Shaping a minibinder for a phage tropism determinant protein

How does a protein grip a surface made mostly of small side chains? This site is a patch of strands and loops rich in threonine, serine and alanine, with a few larger hydrophobic residues, a pair of asparagines and one aspartate. Any polar group that a binder buries here must give up its hydrogen bonds to water.

The target is the major tropism determinant N-terminal domain-containing protein of an uncultured Caudovirales phage, or possibly one domain of it.

Target sequence: MANNIAFQAQGKTTRINVTTAANTVAILSDSPANQLRIHNGTAGEVFIRIGTTSTDDAAIPVAGTPAYGTVLHNNQTVIFTAPKQATNSASTTLFVSAIVASSTAIVYVTPGEGLS

Starting binder, 85 residues: SKQEVILEGQEIMAEPLSPANFKQQKKVMEENIRTSKKMLREMRQELQQEHDQQKQRQQQELIKWAERNLKKFKTWLATAEKEMQ

In silico complex, binder last:
Amino acid sequence: MANNIAFQAQGKTTRINVTTAANTVAILSDSPANQLRIHNGTAGEVFIRIGTTSTDDAAIPVAGTPAYGTVLHNNQTVIFTAPKQATNSASTTLFVSAIVASSTAIVYVTPGEGLS
Amino acid sequence: SKQEVILEGQEIMAEPLSPANFKQQKKVMEENIRTSKKMLREMRQELQQEHDQQKQRQQQELIKWAERNLKKFKTWLATAEKEMQ
């Protein structure tokens, strides 16, 4: 069923400057967010990973070596459901990690909830 | 990152750095280092003013993340500069 609520931001937009080394960034929200709106502001593909720890780093998948996360094509924006935290965890911080195969990229992340 | 994709002492997923690619990567990485240092200073100042123990613990975990992230950036840059020099 489609969500009838337009996306409501629940924090500031974080810019991730992406290189060929994974950049994993804490996403700070004003209130707990169920979703992350992620935009690839770059002409090329960016591989991203959403996680619950600062070590949930993005990696580039190759044949025979799958990687956690997904890819965003140029100028693609997607709203992702945030992963659930373990109930006994001391941290509720979400992390977004991004990496590119070559060159650089820019990724924007906004915590919130709603339709894309 | 080389830290997450290196298996058995090999770079499996990284492309070799060219002089042009290195210049671009270095510029971005230097910006990441500068902004990470600024963010750490602000986080440490906010921690000093926080009195709620639960909030202090959360802020300390964020500071640990930021410190580790800054170390990753500095290590990448030092390694990459050595390889290109």

The binder has an N-terminal loop followed by two helices. Each design is made from, and compared with, the best one so far, called the parent. All structures here are modelled, and every effect on binding comes from computation rather than experiment.

1. Problem: What does Asn69Ala, in the binder's second helix, do? Solution: Predicted binding is much weaker. Asn69 only grazes target Asn23 and Thr24, yet with alanine there the binder has no reliable placement. Alanine cannot hydrogen-bond through its side chain, which may matter beside these polar residues, though such light contact hardly explains the size of the loss. The parent stays.

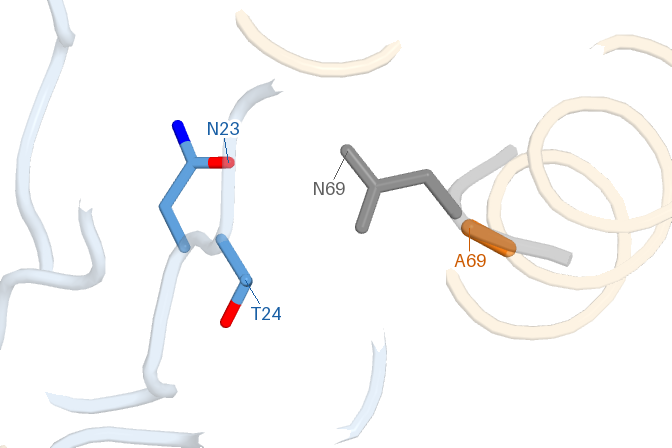
Asn69Ala overlaid on the parent's pose near target Asn23 and Thr24, with the old side chain gray, the new one orange and target residues blue. Only one of the repeated predictions is pictured each time, with dashes for its possible hydrogen bonds; the text counts only contacts that most of the models share.

2. Problem: How does Leu62Lys, also in the second helix, fare? Solution: It brings a large predicted loss and is dropped. Leu62 rests against target Leu28, whereas the lysine design finds no convincing position. A charged amine is probably a poor partner for that hydrophobic spot.

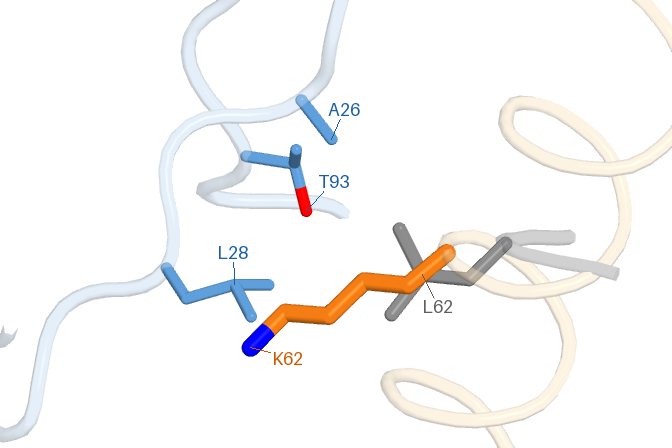
Leu62Lys with target Ala26, Leu28 and Thr93.

3. Problem: What comes of Glu4Lys and Met13Tyr in the loop, with Asn21Tyr in the first helix? Solution: The design scores far below the parent, which is kept. Binder Glu4 lies near the like charge of target Asp57, while binder Met13 and Asn21 brush target Val62 and Ser103, respectively. Lysine might relieve the repulsion and the bulky tyrosines might fit badly, but the new complex is too uncertain to tell, and the effects cannot be separated.

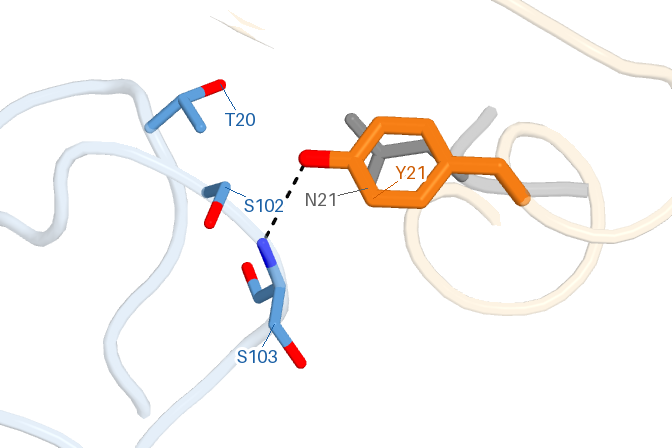
Asn21Tyr with target Thr20, Ser102 and Ser103.

4. Problem: What if Ser1Tyr in the loop, Gln24Asn and Glu31Ser in the first helix, and Asn69Val in the second come together? Solution: The design is predicted to bind more weakly and is set aside. In the parent, Gln24 lies against target Ser103 and Thr104 and hydrogen-bonds to them. Binder Glu31 skims target Asn17, binder Asn69 skims target Asn23 and Thr24, and binder Ser1 has no lasting partner. Shortening or removing polar side chains could leave target groups unpaired, but no dependable model shows which substitution matters.

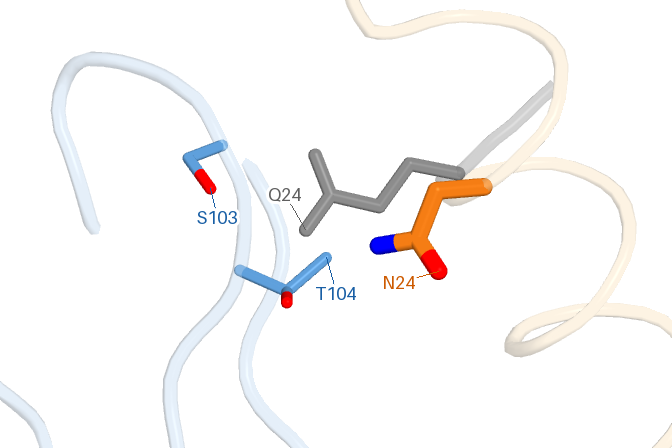
Gln24Asn overlaid on the parent's pose, with target Ser103 and Thr104.

5. Problem: What is the effect of Val28Ile in the first helix? Solution: The result is a predicted loss, so valine stays. Val28 nestles among target Asn17, Thr19 and Thr104, and with isoleucine the docking becomes uncertain. Both side chains are hydrophobic and beta-branched, which suggests that there is little room for the extra carbon.

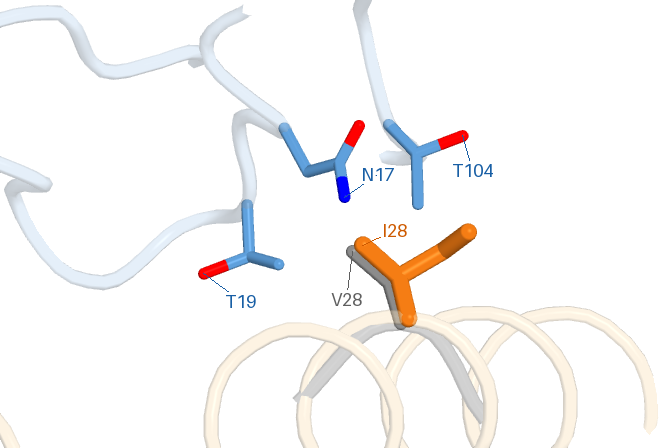
Val28Ile with target Asn17, Thr19 and Thr104.

6. Problem: How do the loop substitutions Met13Gln and Glu15Gln combine with Asn32Ala and Leu62Phe in the helices? Solution: Predicted binding is far weaker, and none is retained. Binder Asn32 hydrogen-bonds to the side chain and backbone of target Asn17, which alanine's methyl group cannot do. Phenylalanine puts a larger, flat group where binder Leu62 meets target Leu28. The original loop residues touch the target only lightly, at Val62, Ala101 and Ser102. The helix changes are thus plausible causes, but neither is isolated and the new arrangement is unresolved.

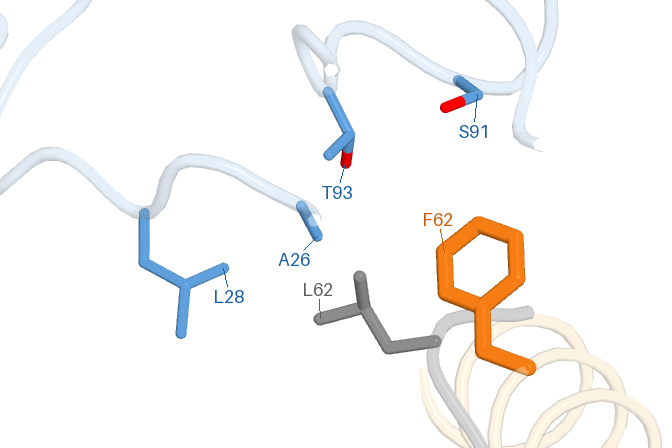
Leu62Phe overlaid on the parent's pose, with target Ala26, Leu28, Ser91 and Thr93.

7. Problem: What follows from reversing a charge in the second helix with Lys72Glu? Solution: The design scores far below the parent and is discarded. Lys72 sits just within reach of target Asp57. Glutamate would turn attraction into repulsion, a likely explanation, although the variant cannot be placed well enough to show it.

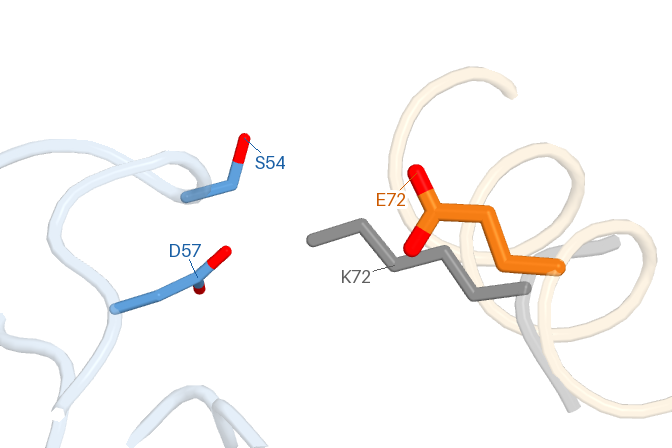
Lys72Glu overlaid on the parent's pose, with target Ser54 and Asp57.

8. Problem: What happens with Glu8Asp and Glu11Asn in the loop, Gln25Asn in the first helix and Ala66Pro in the second? Solution: The design is predicted to bind more tightly and becomes the parent. The shorter Asn25 keeps glutamine's hydrogen bonds to target Thr20 and the Ser103 backbone, and still leans on target Thr19, though no longer on Thr20. The other substituted positions make no persistent contact before or after. Elsewhere, binder Ala14 settles against target Thr20 and Ile99 and pairs its backbone with that of Thr20, while binder Leu62 leaves target Leu28. The loop's new hold may contribute, but no single substitution can be credited, including the proline, a residue that usually strains helices.

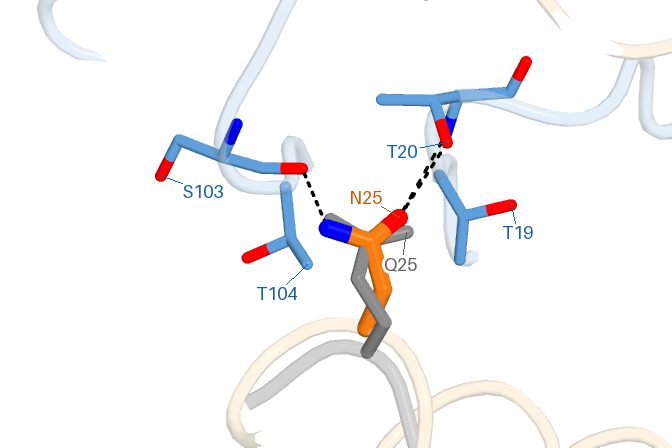
Gln25Asn with target Thr19, Thr20, Ser103 and Thr104.

9. Problem: What do Trp65Phe, Asn69Tyr and Trp76Met do together in the second helix? Solution: They give a large predicted loss, and the parent stands. Its Trp65 covers target Val25, Ala26, Ser54 and Phe95, its Trp65 and Asn69 both hydrogen-bond to the target's Thr24 backbone, and its Trp76 rests on target Ala21. The variant has no trustworthy binding geometry. With size and hydrogen bonding altered at all three positions, this design alone cannot assign the blame.

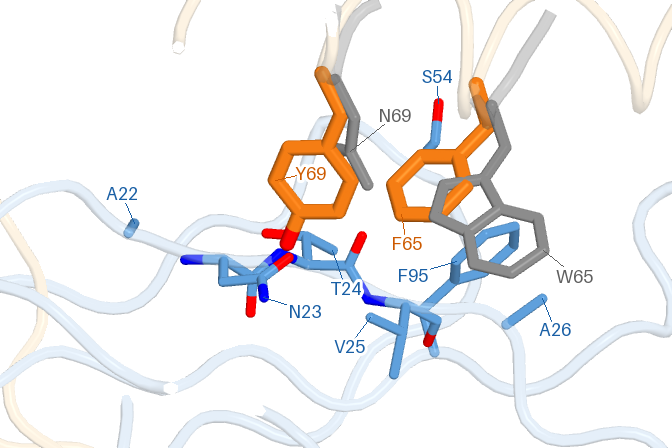
Trp65Phe and Asn69Tyr overlaid on the parent's pose, with target Ala22 through Ala26, Ser54 and Phe95.

10. Problem: How does Glu15Gly in the loop fare alongside Gln24Ala and Thr35Glu in the first helix? Solution: Predicted binding is stronger, and all three carry forward. Gly15 gives up glutamate's contact with target Ala101. Ala24 loses glutamine's hydrogen bonds and close fit to target Ser103 and Thr104, merely brushing the latter, and binder position 35 has no regular partner either way. Binder Met29 gains contact with target Ala21. These changes do not readily explain the gain, but they show that Gln24's hydrogen bonds are dispensable in this combination.

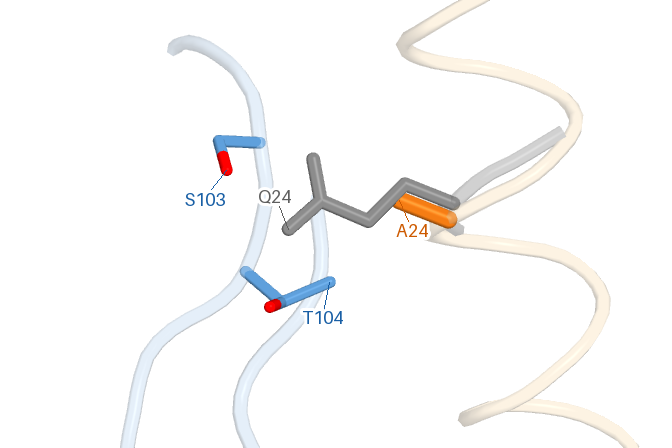
Gln24Ala with target Ser103 and Thr104.

11. Problem: What does Gln48Lys in the first helix do? Solution: Predicted binding is essentially unchanged, so the parent remains. Neither side chain holds a contact with the target, and the added charge presumably has nothing there to act on.

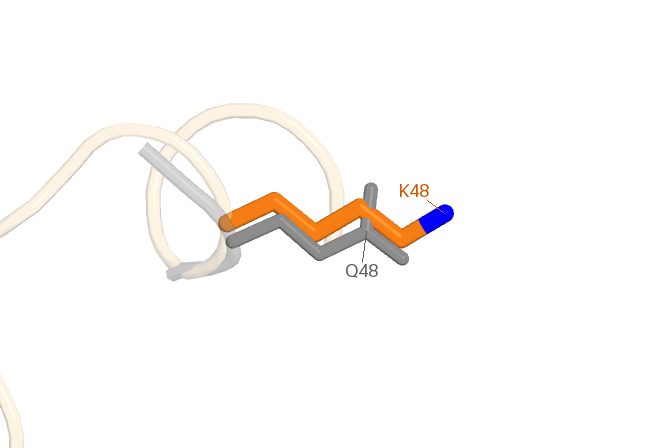
Gln48Lys, with no target residue near enough to draw.

12. Problem: What is the effect of Thr79Ile in the second helix? Solution: The design scores above the parent and replaces it. Neither residue engages the target, but the binder's loop changes partners: Asp8 meets target Thr55, Gln10 hydrogen-bonds to the target's Ala58 backbone, and Pro16 lies against target Ser102. Binder Ala14 releases target Thr20 and Ile99. Isoleucine is more hydrophobic than threonine and better suited to a helix, so it may act indirectly through the binder's own fold.

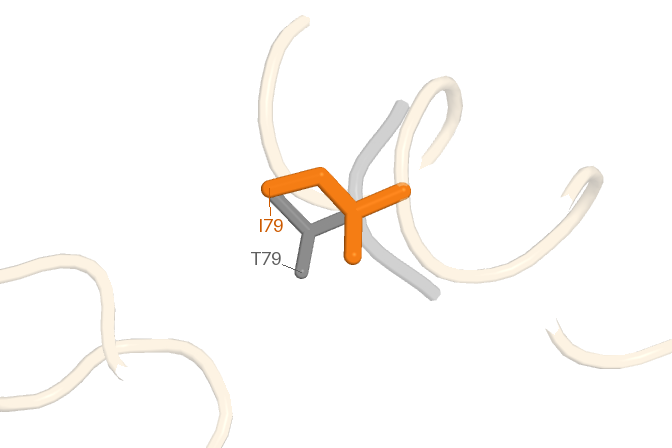
Thr79Ile, with no target residue near enough to draw.

13. Problem: What comes of lengthening a side chain in the first helix with Asn21Gln? Solution: The design is predicted to bind much more weakly, and asparagine is kept. In this parent Asn21 hydrogen-bonds to the backbone of target Ser103, while glutamine instead bonds to and rests on target Ser102. Binder Gln10 and Pro16 lose their holds on target Ala58 and Ser102. New contacts from binder Ala14, Leu17 and Met29, to target Ala101, Ser102 and Ala21 respectively, do not compensate. The position seems to need a short amide, consistent with the earlier loss involving tyrosine.

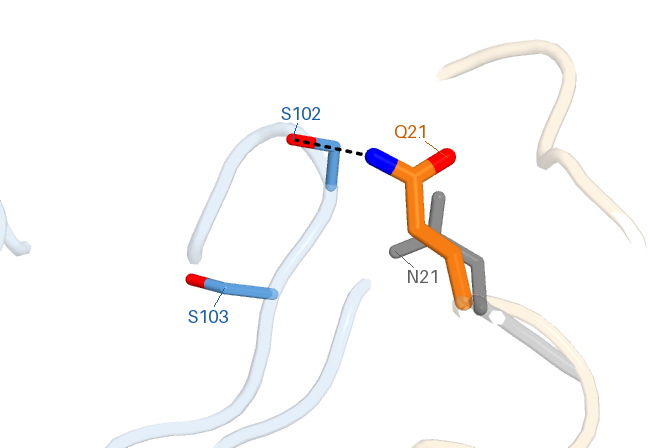
Asn21Gln with target Ser102 and Ser103.

14. Problem: How does Asn69Glu in the second helix fare? Solution: A large predicted loss rules it out. Asn69 now hydrogen-bonds to target Asn23 and the Thr24 backbone. Glutamate keeps the backbone bond and presses against Thr24, but loses the Asn23 bond and brings negative charge near target Asp57. The binder's loop also trades target Thr55, Ala58 and Ser102 for Thr20, and binder Met29 meets target Ala21. Repulsion may contribute, but uncharged alanine also fares badly here, as do the combinations containing valine or tyrosine, which points to the value of asparagine's amide itself.

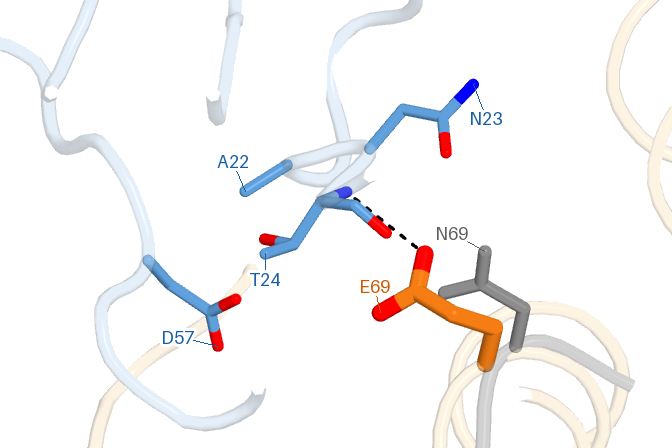
Asn69Glu with target Ala22, Asn23, Thr24 and Asp57.

15. Problem: What does Trp65Phe in the second helix do alone? Solution: It yields a predicted gain and is carried forward. Phenylalanine still covers target Val25, Ala26 and Phe95, while giving up tryptophan's hydrogen bond to the target's Thr24 backbone. This hydrophobic patch apparently suits a smaller, wholly nonpolar ring. The loss in design 9 therefore more likely involves Asn69Tyr or Trp76Met, although the parent has changed since then.

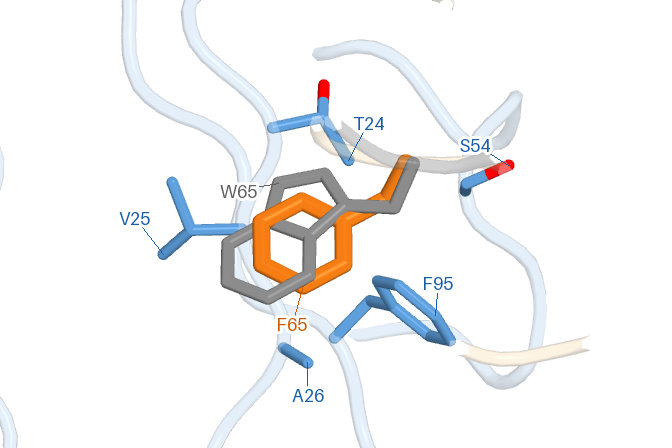
Trp65Phe with target Thr24, Val25, Ala26, Ser54 and Phe95.

16. Problem: What happens with Trp76His in the second helix? Solution: Predicted binding is much weaker, so tryptophan stays. Trp76 only skims target Thr20 and Ala21, whereas histidine sits against Ala21. Binder Ile12 and Ala14 gain backbone hydrogen bonds to target Ala22 and Thr20, while binder Gln10 and Pro16 stop resting on target Asp57 and Ser102. These exchanges do not account for so large a loss, and the bigger ring may instead support the binder's own structure.

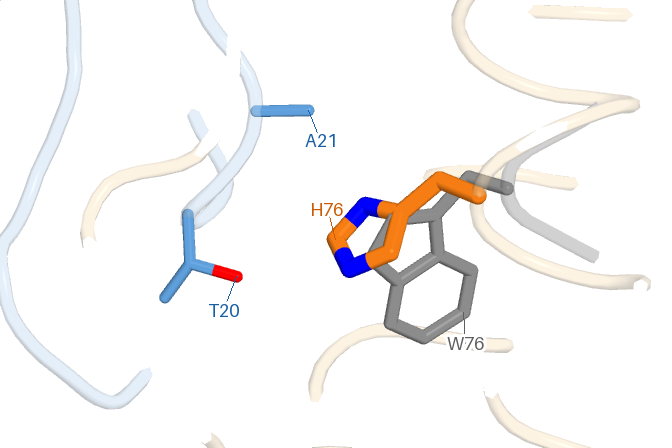
Trp76His with target Thr20 and Ala21.

The best overall is design 15, which scores far above the start and has a confidently modelled interface. It carries Glu8Asp, Glu11Asn, Glu15Gly, Gln24Ala, Gln25Asn, Thr35Glu, Trp65Phe, Ala66Pro and Thr79Ile.

Final sequence: SKQEVILDGQNIMAGPLSPANFKANKKVMEENIRESKKMLREMRQELQQEHDQQKQRQQQELIKFPERNLKKFKTWLAIAEKEMQ

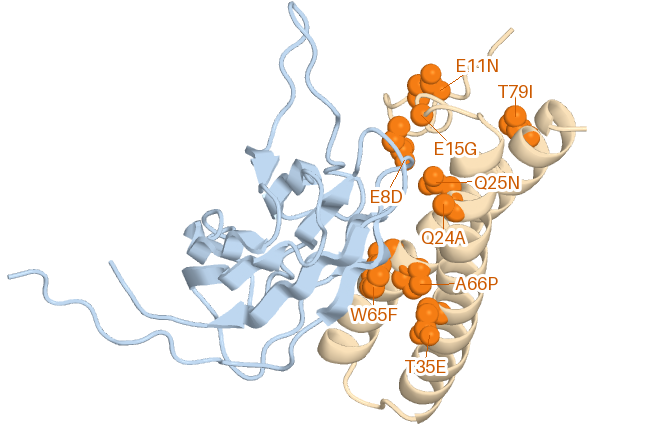
The whole final complex, with the target pale blue, the binder pale orange and side chains that differ from the start as orange spheres.

What does this target want from a binder? On the first helix, the predictions favor short amides that reach the target's backbone: Asn21 for target Ser103, Asn25 for target Thr20 and Ser103, and Asn32 for target Asn17, though only the first is tested alone. Among them, a compact Val28 fits against target Asn17, Thr19 and Thr104, with binder Met29 also on Thr19.

On the second helix, they favor hydrophobic side chains over the target's nonpolar residues, with Leu62 on target Leu28 and Phe65 on target Val25, Ala26 and Phe95. Binder Asn69 supplies an amide for target Asn23 and Thr24, and binder Phe73 also rests on Asn23. Positive charge suits the area around target Asp57, which forms salt bridges with binder Arg68 and Lys72 in the final model. The binder's loop adds contacts through Asp8, Gln10 and Pro16, and its Trp76 and Ile79 are favored despite little or no direct contact.

The predictions argue against glutamate at binder positions 69 and 72, lysine at 62, histidine at 76, removing the amide at 69, and even one extra carbon at 21 or 28.